Side-chain swaps in an antibody Fv against a Rhodococcus LGFP repeat protein

The target was an LGFP repeat-containing protein from Rhodococcus.

Target sequence: MSVEGAVNSSETYAGLEVFECQFERFALEHPWIGRRTGDLMLAPRGGGLLEFQHATVFALPDGGAHEVHGEILAWYLAHGGPSGTLGYPLSNEKRTPTGHGRYNSFEGGTVGWLPGVGAFLMG

Starting Fv, numbered sequentially along each chain: VH: QVQLVQSGAEVKKPGASVKVSCKAFGYTFTSYYMHWVRQAPGQGLEWVGWIYPGSGDTNYAQKFQGRVTMTRDTSISTAYMELSRLRSDDTAVYYCARFAAGPDSNGIWGQGTMVTVSS VL: DIQMTQSPSSVSASVGDRVTIACRASESVENYLNWYQQRPGKAPQLLIYAADNLESGVPSRFSGSGSGTDFTLTINSLQPEDFATYYCQQLFSDSHTFGGGTKLEIK

In silico complex, binder last:
């Protein structure tokens, strides 16, 4: 697996191994996301992401891994993903208290989802 | 700049079908649900259904199940609603719309398409 | 389906009056409730989203309140352009039903 533009090969290699282990463990704990479908990618602020069949998993070096999927993921990536104003996810996708909607928390806000509306910025 | 432009008025006989188009401009067509809403002369708004253009998934009001088909062509950013076995009480203005639920989304309606069903 | 009931079905008022329009849902829709204005011969226009948030460009004399099942649209100091029909709509369920409408007429 290759990473473009490596700055320090020993730090980059060690960082990639940490993310590989973290994301593979996340996939074992969440088998519904399926198999990985891409290479591990480095992201802003030393973070990483890895695509799976049914979700993308994101993490900062000192943070937990969190999945984003479906229409929330599409919205998030269209608004800059980890490079945008939301930064990294702070949660996996959750159901709203009433169970009719979905959301993910991010450093810069919350993205919600409702049937027939799609994804939208909650706040 | 964001707008929805619908096809022109239609006159149909009972038993025929009508297909109304709605072309989207100024936003990513595949990322937002498209709704169809109708309004008979002098009556209120009646929700017909939605399509999600990214997947093609649809959901129809029970009243229209079996008579309505919603499709899209993502290459030209256009949604379609086809209503079959037309009756005189299907005479209405048919709107396409995108609904808002948060500050980052715009509630946008097409200009409407008058469909008249008469013998 | 969630039923949306508006009251009154019509109201007569004068320029400068304050008008309230009620909308009740048959079950909770949380705050996922929009208000629309429709002038004769025109498509509906969004006034309020998420129960109490004013859409960009809408005059501040319009306001919304409520959550759960009971919602209110208030128009302070009516203007001539406000004589129209008003609709509520829930966006909570995947069938996005409308209220029956409230026609606001000049007295």
């Amino acid at each position: 697996m290759s990473v473009e533009g490596a700055v320090n090969s020993s730090e980059t290699y060690a960082g990639l191994e940490v993310f590989e282990c973290q994301f593979e463990r996340f996939a074992l704990e969440h088998p519904w996301i399926g198999r990985r479908t891409g290479d591990l990618m480095l992201a802003p602020r030393g973070g990483g992401l890895l695509e799976f069949q049914h979700a993308t998993v994101f993490a900062l070096p000192d943070g937990g891994a969190h999945e984003v999927h479906g229409e929330i993921l599409a919205w998030y990536l269209a608004h800059g993903g980890p490079s945008g104003t939301l930064g990294y996810p702070l949660s996996n996708e959750k159901r709203t208290p009433t169970g009719h909607g979905r959301y993910n928390s991010f450093e810069g806000g919350t993205v919600g989802w409702l049937p027939g509306v799609g994804a939208f910025l909650m706040g | 700049q964001v707008q929805l432009v619908q096809s022109g008025a239609e006159v149909k006989k009972p038993g025929a079908s009508v297909k109304v188009s709605c072309k989207a401009f100024g936003y990513t067509f595949t990322s937002y649900y498209m709704h169809w809403v109708r309004q008979a002369p002098g009556q209120g708004l009646e929700w017909v259904g939605w399509i999600y253009p990214g997947s093609g998934d649809t959901n129809y009001a029970q009243k229209f199940q079996g008579r309505v088909t919603m499709t899209r062509d993502t290459s030209i950013s256009t949604a379609y609603m086809e209503l079959s076995r037309l009756r005189s009480d299907d005479t209405a203005v048919y709107y396409c719309a995108r609904f808002a639920a948060g500050p980052d989304s715009n509630g946008i309606w097409g200009q409407g398409t008058m469909v008249t069903v008469s013998s | 389906d969630i039923q949306m009931t508006q009251s009154p079905s019509s109201v007569s008022a004068s320029v400068g009056d304050r008008v309230t329009i009620a909308c009740r849902a048959s079950e909770s829709v949380e705050n996922y409730l929009n208000w629309y204005q429709q002038r004769p011969g025109k498509a509906p226009q969004l006034l309020i989203y998420a129960a109490d948030n004013l859409e960009s460009g809408v005059p501040s004399r319009f306001s919304g309140s409520g959550s759960g099942t009971d919602f209110t649209l208030t128009i302070n100091s009516l203007q001539p352009e406000d004589f129209a029909t008003y609709y509520c709509q829930q966006l909570f369920s995947d069938s996005h039903t409308f209220g029956g409408g409230t026609k606001l007429e000049i007295k």

All structures and effects on binding described here were computed, and none was measured at the bench.

Step 1 was VH Tyr52Asn, in CDR-H2, where the tyrosine rested against target Glu71. Applied to the starting design, the swap yielded a binder predicted to be about equivalent. The shorter asparagine only grazed Glu71, suggesting that the ring's contact had been worth little. The starting design remained the baseline.

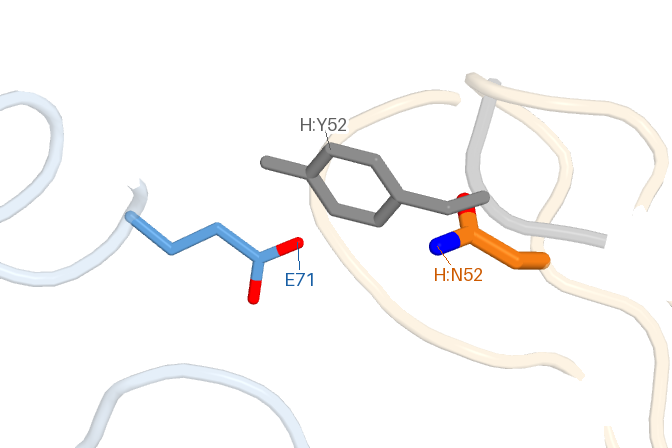
VH Tyr52Asn beside target Glu71, with the old side chain in gray, the new one in orange and the target in blue. Dashes in these pictures mark polar contacts in a single prediction; the text follows the consensus of the predictions, so the two can differ.

Step 2 was VL Ser28Asn, at a CDR-L1 serine with no lasting target contact. For this variant, binding was expected to be on par with the baseline's. The asparagine found no steady partner either, which probably explained the indifference. The swap was not kept.

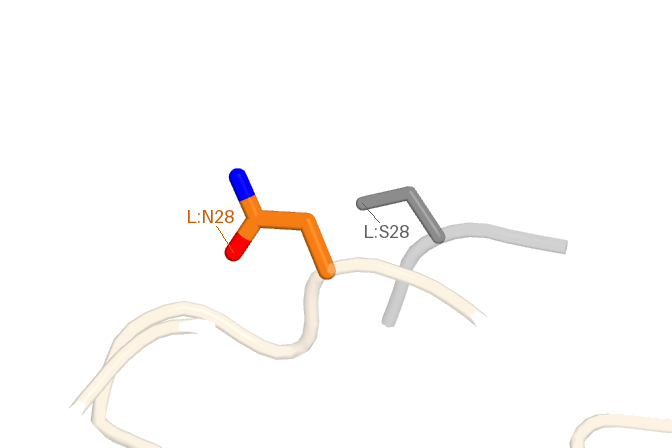
VL Ser28Asn, with no target residue near enough to draw.

Step 3 combined VH Gly102Val, VL Tyr32Ala and VL Phe92Asn. The CDR-H3 glycine brushed target Phe120 and Leu121, the CDR-L1 tyrosine lay against target Leu114 and Phe120, and the CDR-L3 phenylalanine met target Thr98 and His100. For this binder, the combination was predicted to hinder binding, and it was dropped. No reliable bound arrangement emerged. Removing two aromatic rings plausibly cost buried surface, but no single swap could be blamed.

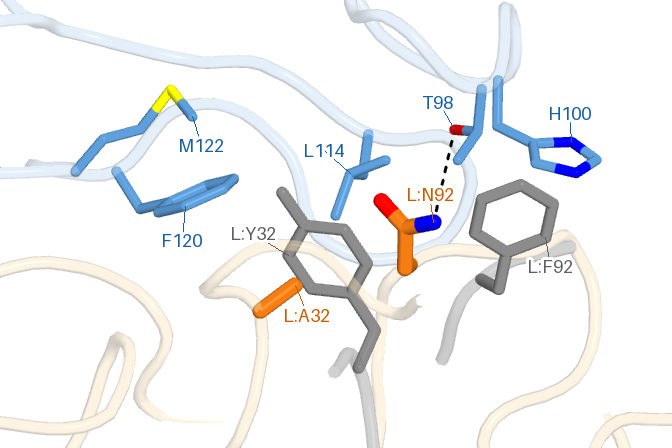
VL Phe92Asn and VL Tyr32Ala with target Thr98, His100, Leu114, Phe120 and Met122.

Step 4 was VH Asp104Leu, in CDR-H3. The aspartate hydrogen-bonded to Trp75, on a target helix, and to the backbone of Leu121, on a target strand, and leaned on both residues. The binder with leucine roughly matched the baseline in predicted binding. Its placement on the target was uncertain, however, so the tie said little about whether leucine could replace those bonds. The aspartate stayed.

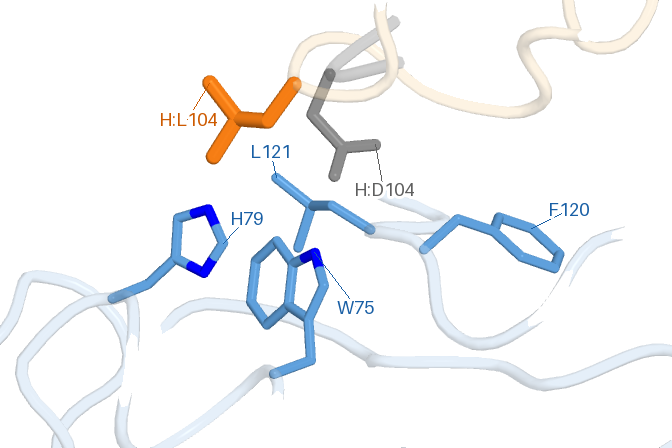
VH Asp104Leu with target Trp75, His79, Phe120 and Leu121.

Step 5 brought together VH Ala101Leu, VL Ser28Asn and VL Phe92Ile. The CDR-H3 alanine touched target Phe120, the serine had no steady partner, and the phenylalanine lay against target Thr98 and His100. The variant gave a large gain in predicted affinity and became the baseline, with all three swaps carried forward.

VH Leu101 now reached target Val117 as well as Phe120, plausibly covering more of that hydrophobic strand surface. VL Ile92 kept only the His100 contact, while VL Asn28 settled against target Thr98. The unchanged VL Glu30 gained contact with target Pro97 and hydrogen bonds to target Thr96 and the Thr98 backbone, and VH Tyr52 eased away from target Glu71. A closer fit of CDR-L1 to the threonine loop may have contributed, but this step alone could not divide the credit.

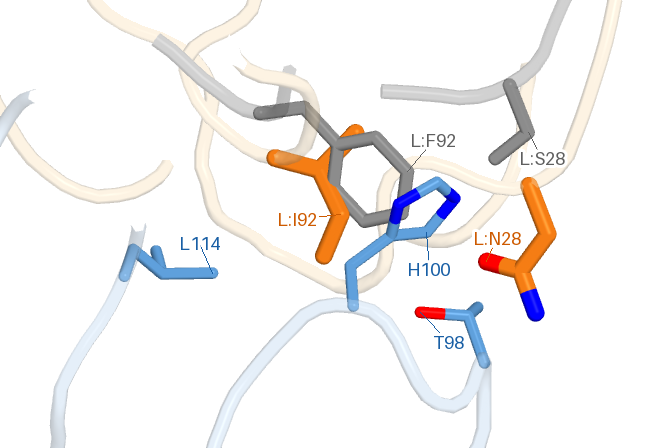
VL Phe92Ile and VL Ser28Asn with target Thr98, His100 and Leu114.

Step 6 was the reversal VL Ile92Phe, at the isoleucine touching target His100. Applied to the new baseline, it yielded a looser binder in the prediction and was discarded. The ring contacted target Thr98 and His100 again, and VH Tyr52 returned to target Glu71, but VL Asn28 lost Thr98 and VH Asp104 stopped packing against target Phe120 and Leu121. This isolated isoleucine as a contributor in this background, perhaps because the bulkier ring shifted how the whole Fv sat.

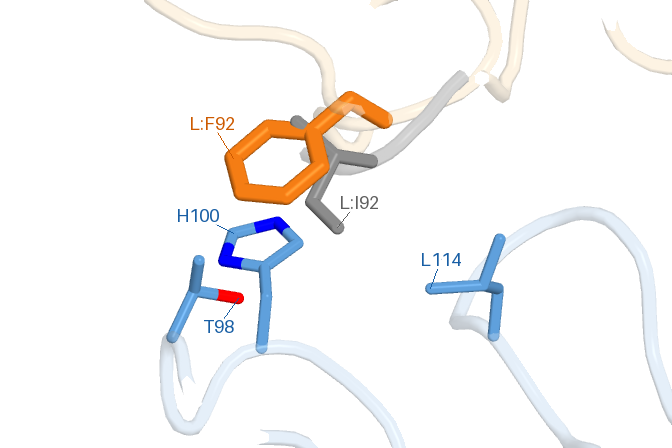
VL Ile92Phe with target Thr98, His100 and Leu114.

Step 7 repeated VH Tyr52Asn, with the tyrosine now only skimming target Glu71. For this variant, binding was expected to be stronger than the baseline's, and the swap was carried forward. The asparagine also made only marginal contact, but VH Tyr33 gained packing against Glu71. Removing one ring may have let the other settle. The same swap had been neutral in step 1, so its value appeared to depend on the rest of the interface.

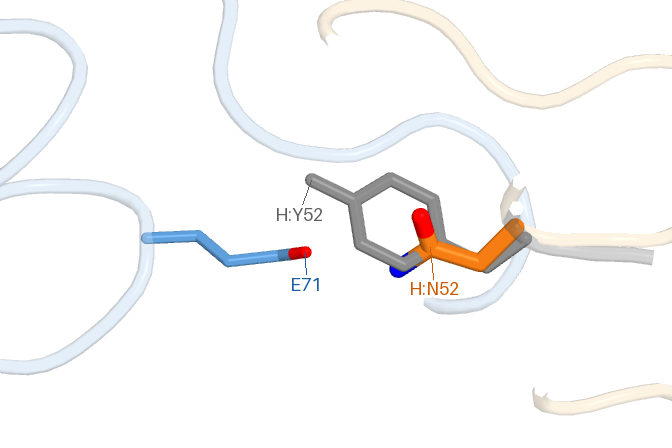
VH Tyr52Asn next to target Glu71.

Step 8 combined VL Tyr32Leu, VL Ile92Phe and VL Ser93Ala. In the current baseline, the tyrosine lay on target Leu114 and Phe120, the isoleucine met target Thr98 and His100, and the serine grazed target His100 and Pro115. For this binder, the set was computed to hinder binding severely, and it was not kept.

VL Leu32 held Leu114 but missed Phe120, VL Phe92 touched the same pair as the isoleucine, and VL Ala93 had no stable contact. VH Tyr33 lost both its hydrogen bond and its packing with target Glu71, and VL Asn28 left target Thr98. Phenylalanine had already been unfavorable alone, and the shorter reach at VL 32 may have added to the cost.

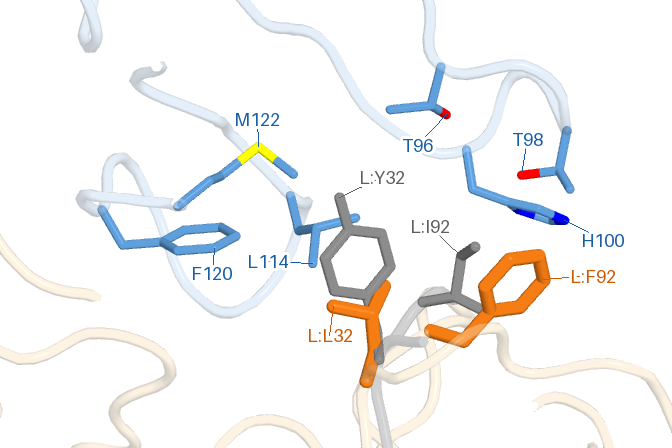
VL Ile92Phe and VL Tyr32Leu with target Thr98, His100, Leu114, Phe120 and their neighbors.

Step 9 was VL Glu30Phe, in CDR-L1. The glutamate hydrogen-bonded to target Thr96, Thr98 and the Thr98 backbone, and lay against target Pro97 and Thr98. The binder with phenylalanine fell far short of the baseline in predicted binding and was set aside. The ring kept only its packing against Thr98, while VL Asn28 lost that residue and VH Asp104 lost packing with target Leu121. The loop offered hydroxyl and backbone groups suited to a carboxylate, and leaving them without that partner was the likely cost.

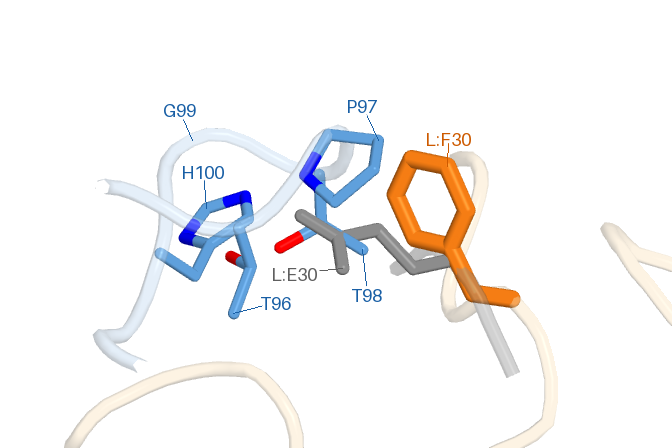
VL Glu30Phe with the target loop from Thr96 to His100.

Step 10 joined VH Tyr33Trp, VL Tyr32Leu and VL Leu91Phe. VH Tyr33, in CDR-H1, hydrogen-bonded to target Glu71 and lay across it and target Gly116, Val117 and Gly118. VL Tyr32 touched target Leu114 and Phe120, and VL Leu91, in CDR-L3, touched Val117. The variant showed a large loss of predicted affinity, and the baseline stood. The complex could not be modelled with confidence, so there were no new contacts to explain the loss. Crowding by two larger residues near Val117 was one possibility.

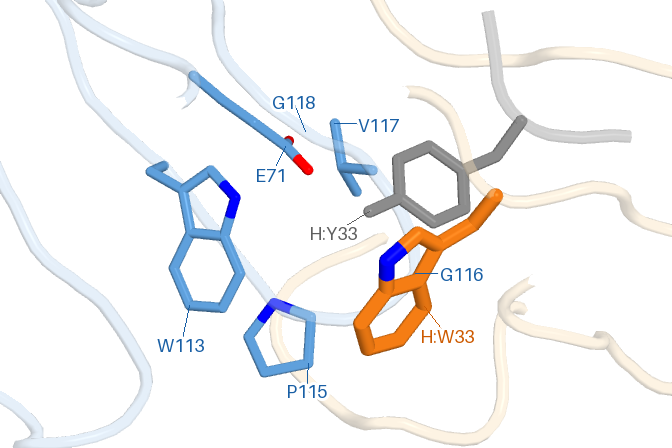
VH Tyr33Trp with target Glu71, Trp113 and Pro115 through Gly118.

Step 11 was VH Asp104Asn. The aspartate still hydrogen-bonded to target Trp75 and the Leu121 backbone, and sat against both residues and target Phe120. The swap yielded a binder modelled as looser, and it was dropped. Despite its similar size, the asparagine made no persistent contact. The indole NH and backbone of the target probably paired better with a charged carboxylate than with a neutral amide.

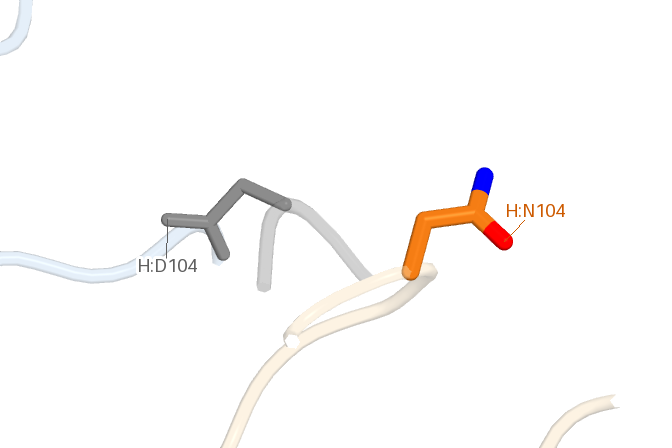
VH Asp104Asn, with the old binder overlaid on the new pose and no target residue near enough to draw.

Step 12 was VH Leu101Tyr, at the leucine spanning target Val117 and Phe120. For this variant, binding was expected to be much weaker than the baseline's, so leucine stayed. The tyrosine touched only Phe120, and VH Asp104 lost its packing with target Trp75 and Phe120 and its bond to the target Leu121 backbone. The long, rigid ring seemingly disturbed CDR-H3 at a site that had accommodated alanine and leucine.

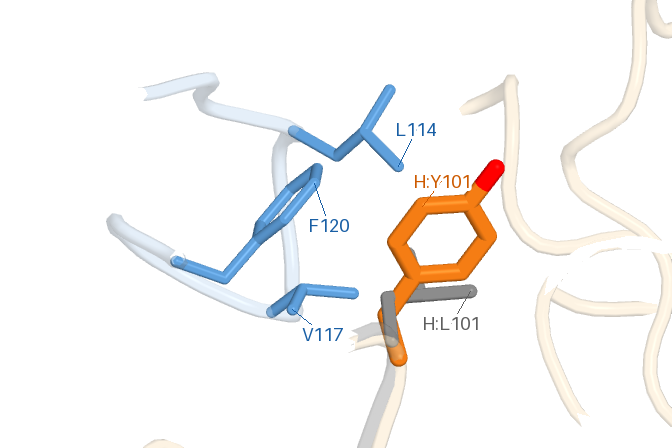
VH Leu101Tyr with target Leu114, Val117 and Phe120.

Step 13 revisited VH Asp104Leu, replacing the aspartate that bonded to target Trp75 and the Leu121 backbone and also touched target Phe120. The binder with leucine was predicted to underperform the baseline and was not kept. Leucine still rested on Trp75 and Leu121 but could form neither hydrogen bond. Together with step 11, this suggested that the carboxylate mattered in this interface. The tie in step 4 had come from a different baseline and an uncertain structure.

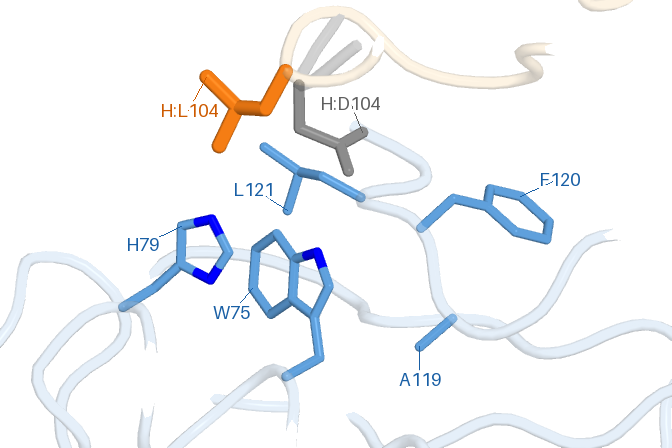
VH Asp104Leu with target Trp75, His79, Ala119, Phe120 and Leu121.

Step 14 was VL Tyr32Phe, at the ring lying on target Leu114 and Phe120. The variant gave a gain in predicted affinity and became the baseline. Phenylalanine kept both contacts and added target Met122. This nonpolar patch probably suited a ring without a hydroxyl. The poorer predictions with alanine and leucine here fitted that reading, although neither had been tried alone.

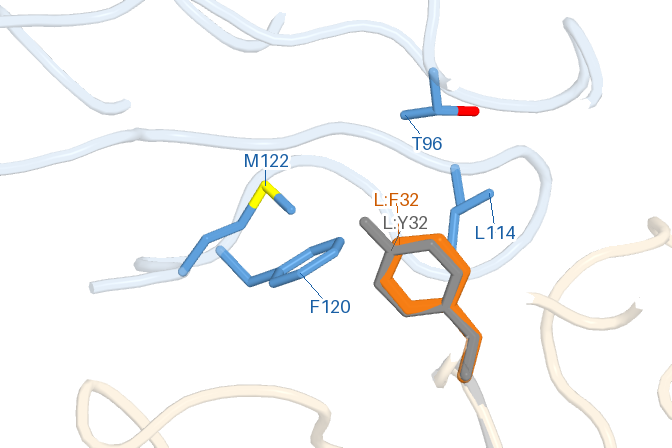
VL Tyr32Phe with target Thr96, Leu114, Phe120 and Met122.

The best design overall carried VH Tyr52Asn, VH Ala101Leu, VL Ser28Asn, VL Tyr32Phe and VL Phe92Ile. It was predicted to bind far better than the starting Fv, with a confidently modelled interface in which VH Asn52 now hydrogen-bonded to target Glu71.

Final Fv: VH: QVQLVQSGAEVKKPGASVKVSCKAFGYTFTSYYMHWVRQAPGQGLEWVGWINPGSGDTNYAQKFQGRVTMTRDTSISTAYMELSRLRSDDTAVYYCARFALGPDSNGIWGQGTMVTVSS VL: DIQMTQSPSSVSASVGDRVTIACRASENVENFLNWYQQRPGKAPQLLIYAADNLESGVPSRFSGSGSGTDFTLTINSLQPEDFATYYCQQLISDSHTFGGGTKLEIK

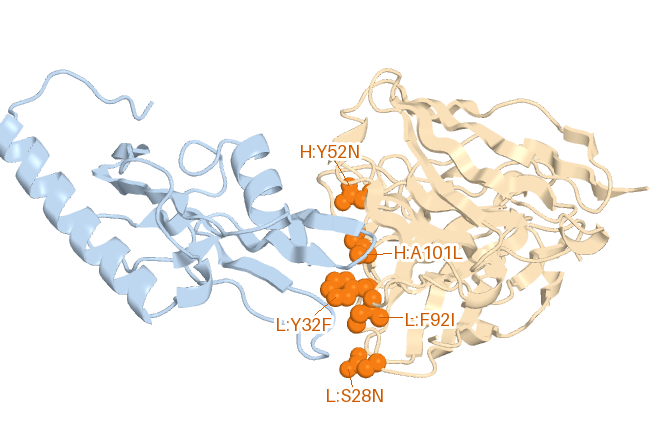
The whole final complex, with the target in pale blue, the binder in pale orange and the side chains that differ from the start as orange spheres.

Against the target's strand patch of Leu114, Val117, Phe120 and Met122, the predictions favored well-fitted nonpolar side chains: phenylalanine at VL 32 and leucine at VH 101, though leucine's advantage over alanine was never isolated. On either side they favored hydrogen-bonding carboxylates, with VL Glu30 facing target Thr96 and Thr98, and VH Asp104 facing target Trp75 and the Leu121 backbone. Smaller residues fared better than rings at VL 92, which preferred isoleucine, and at VH 52, which preferred asparagine once the other changes were present.

VH Tyr33 on target Glu71 was retained throughout, as were VH His35, VH Trp50, VL Leu91, VL Asp94 and VL His96 around target Pro115 to Val117, but none was tested singly. The predictions argued against replacing either carboxylate, against tyrosine at VH 101 and against phenylalanine at VL 92. With less certainty, they also argued against removing the ring at VL 32 or enlarging VH 33 and VL 91 together.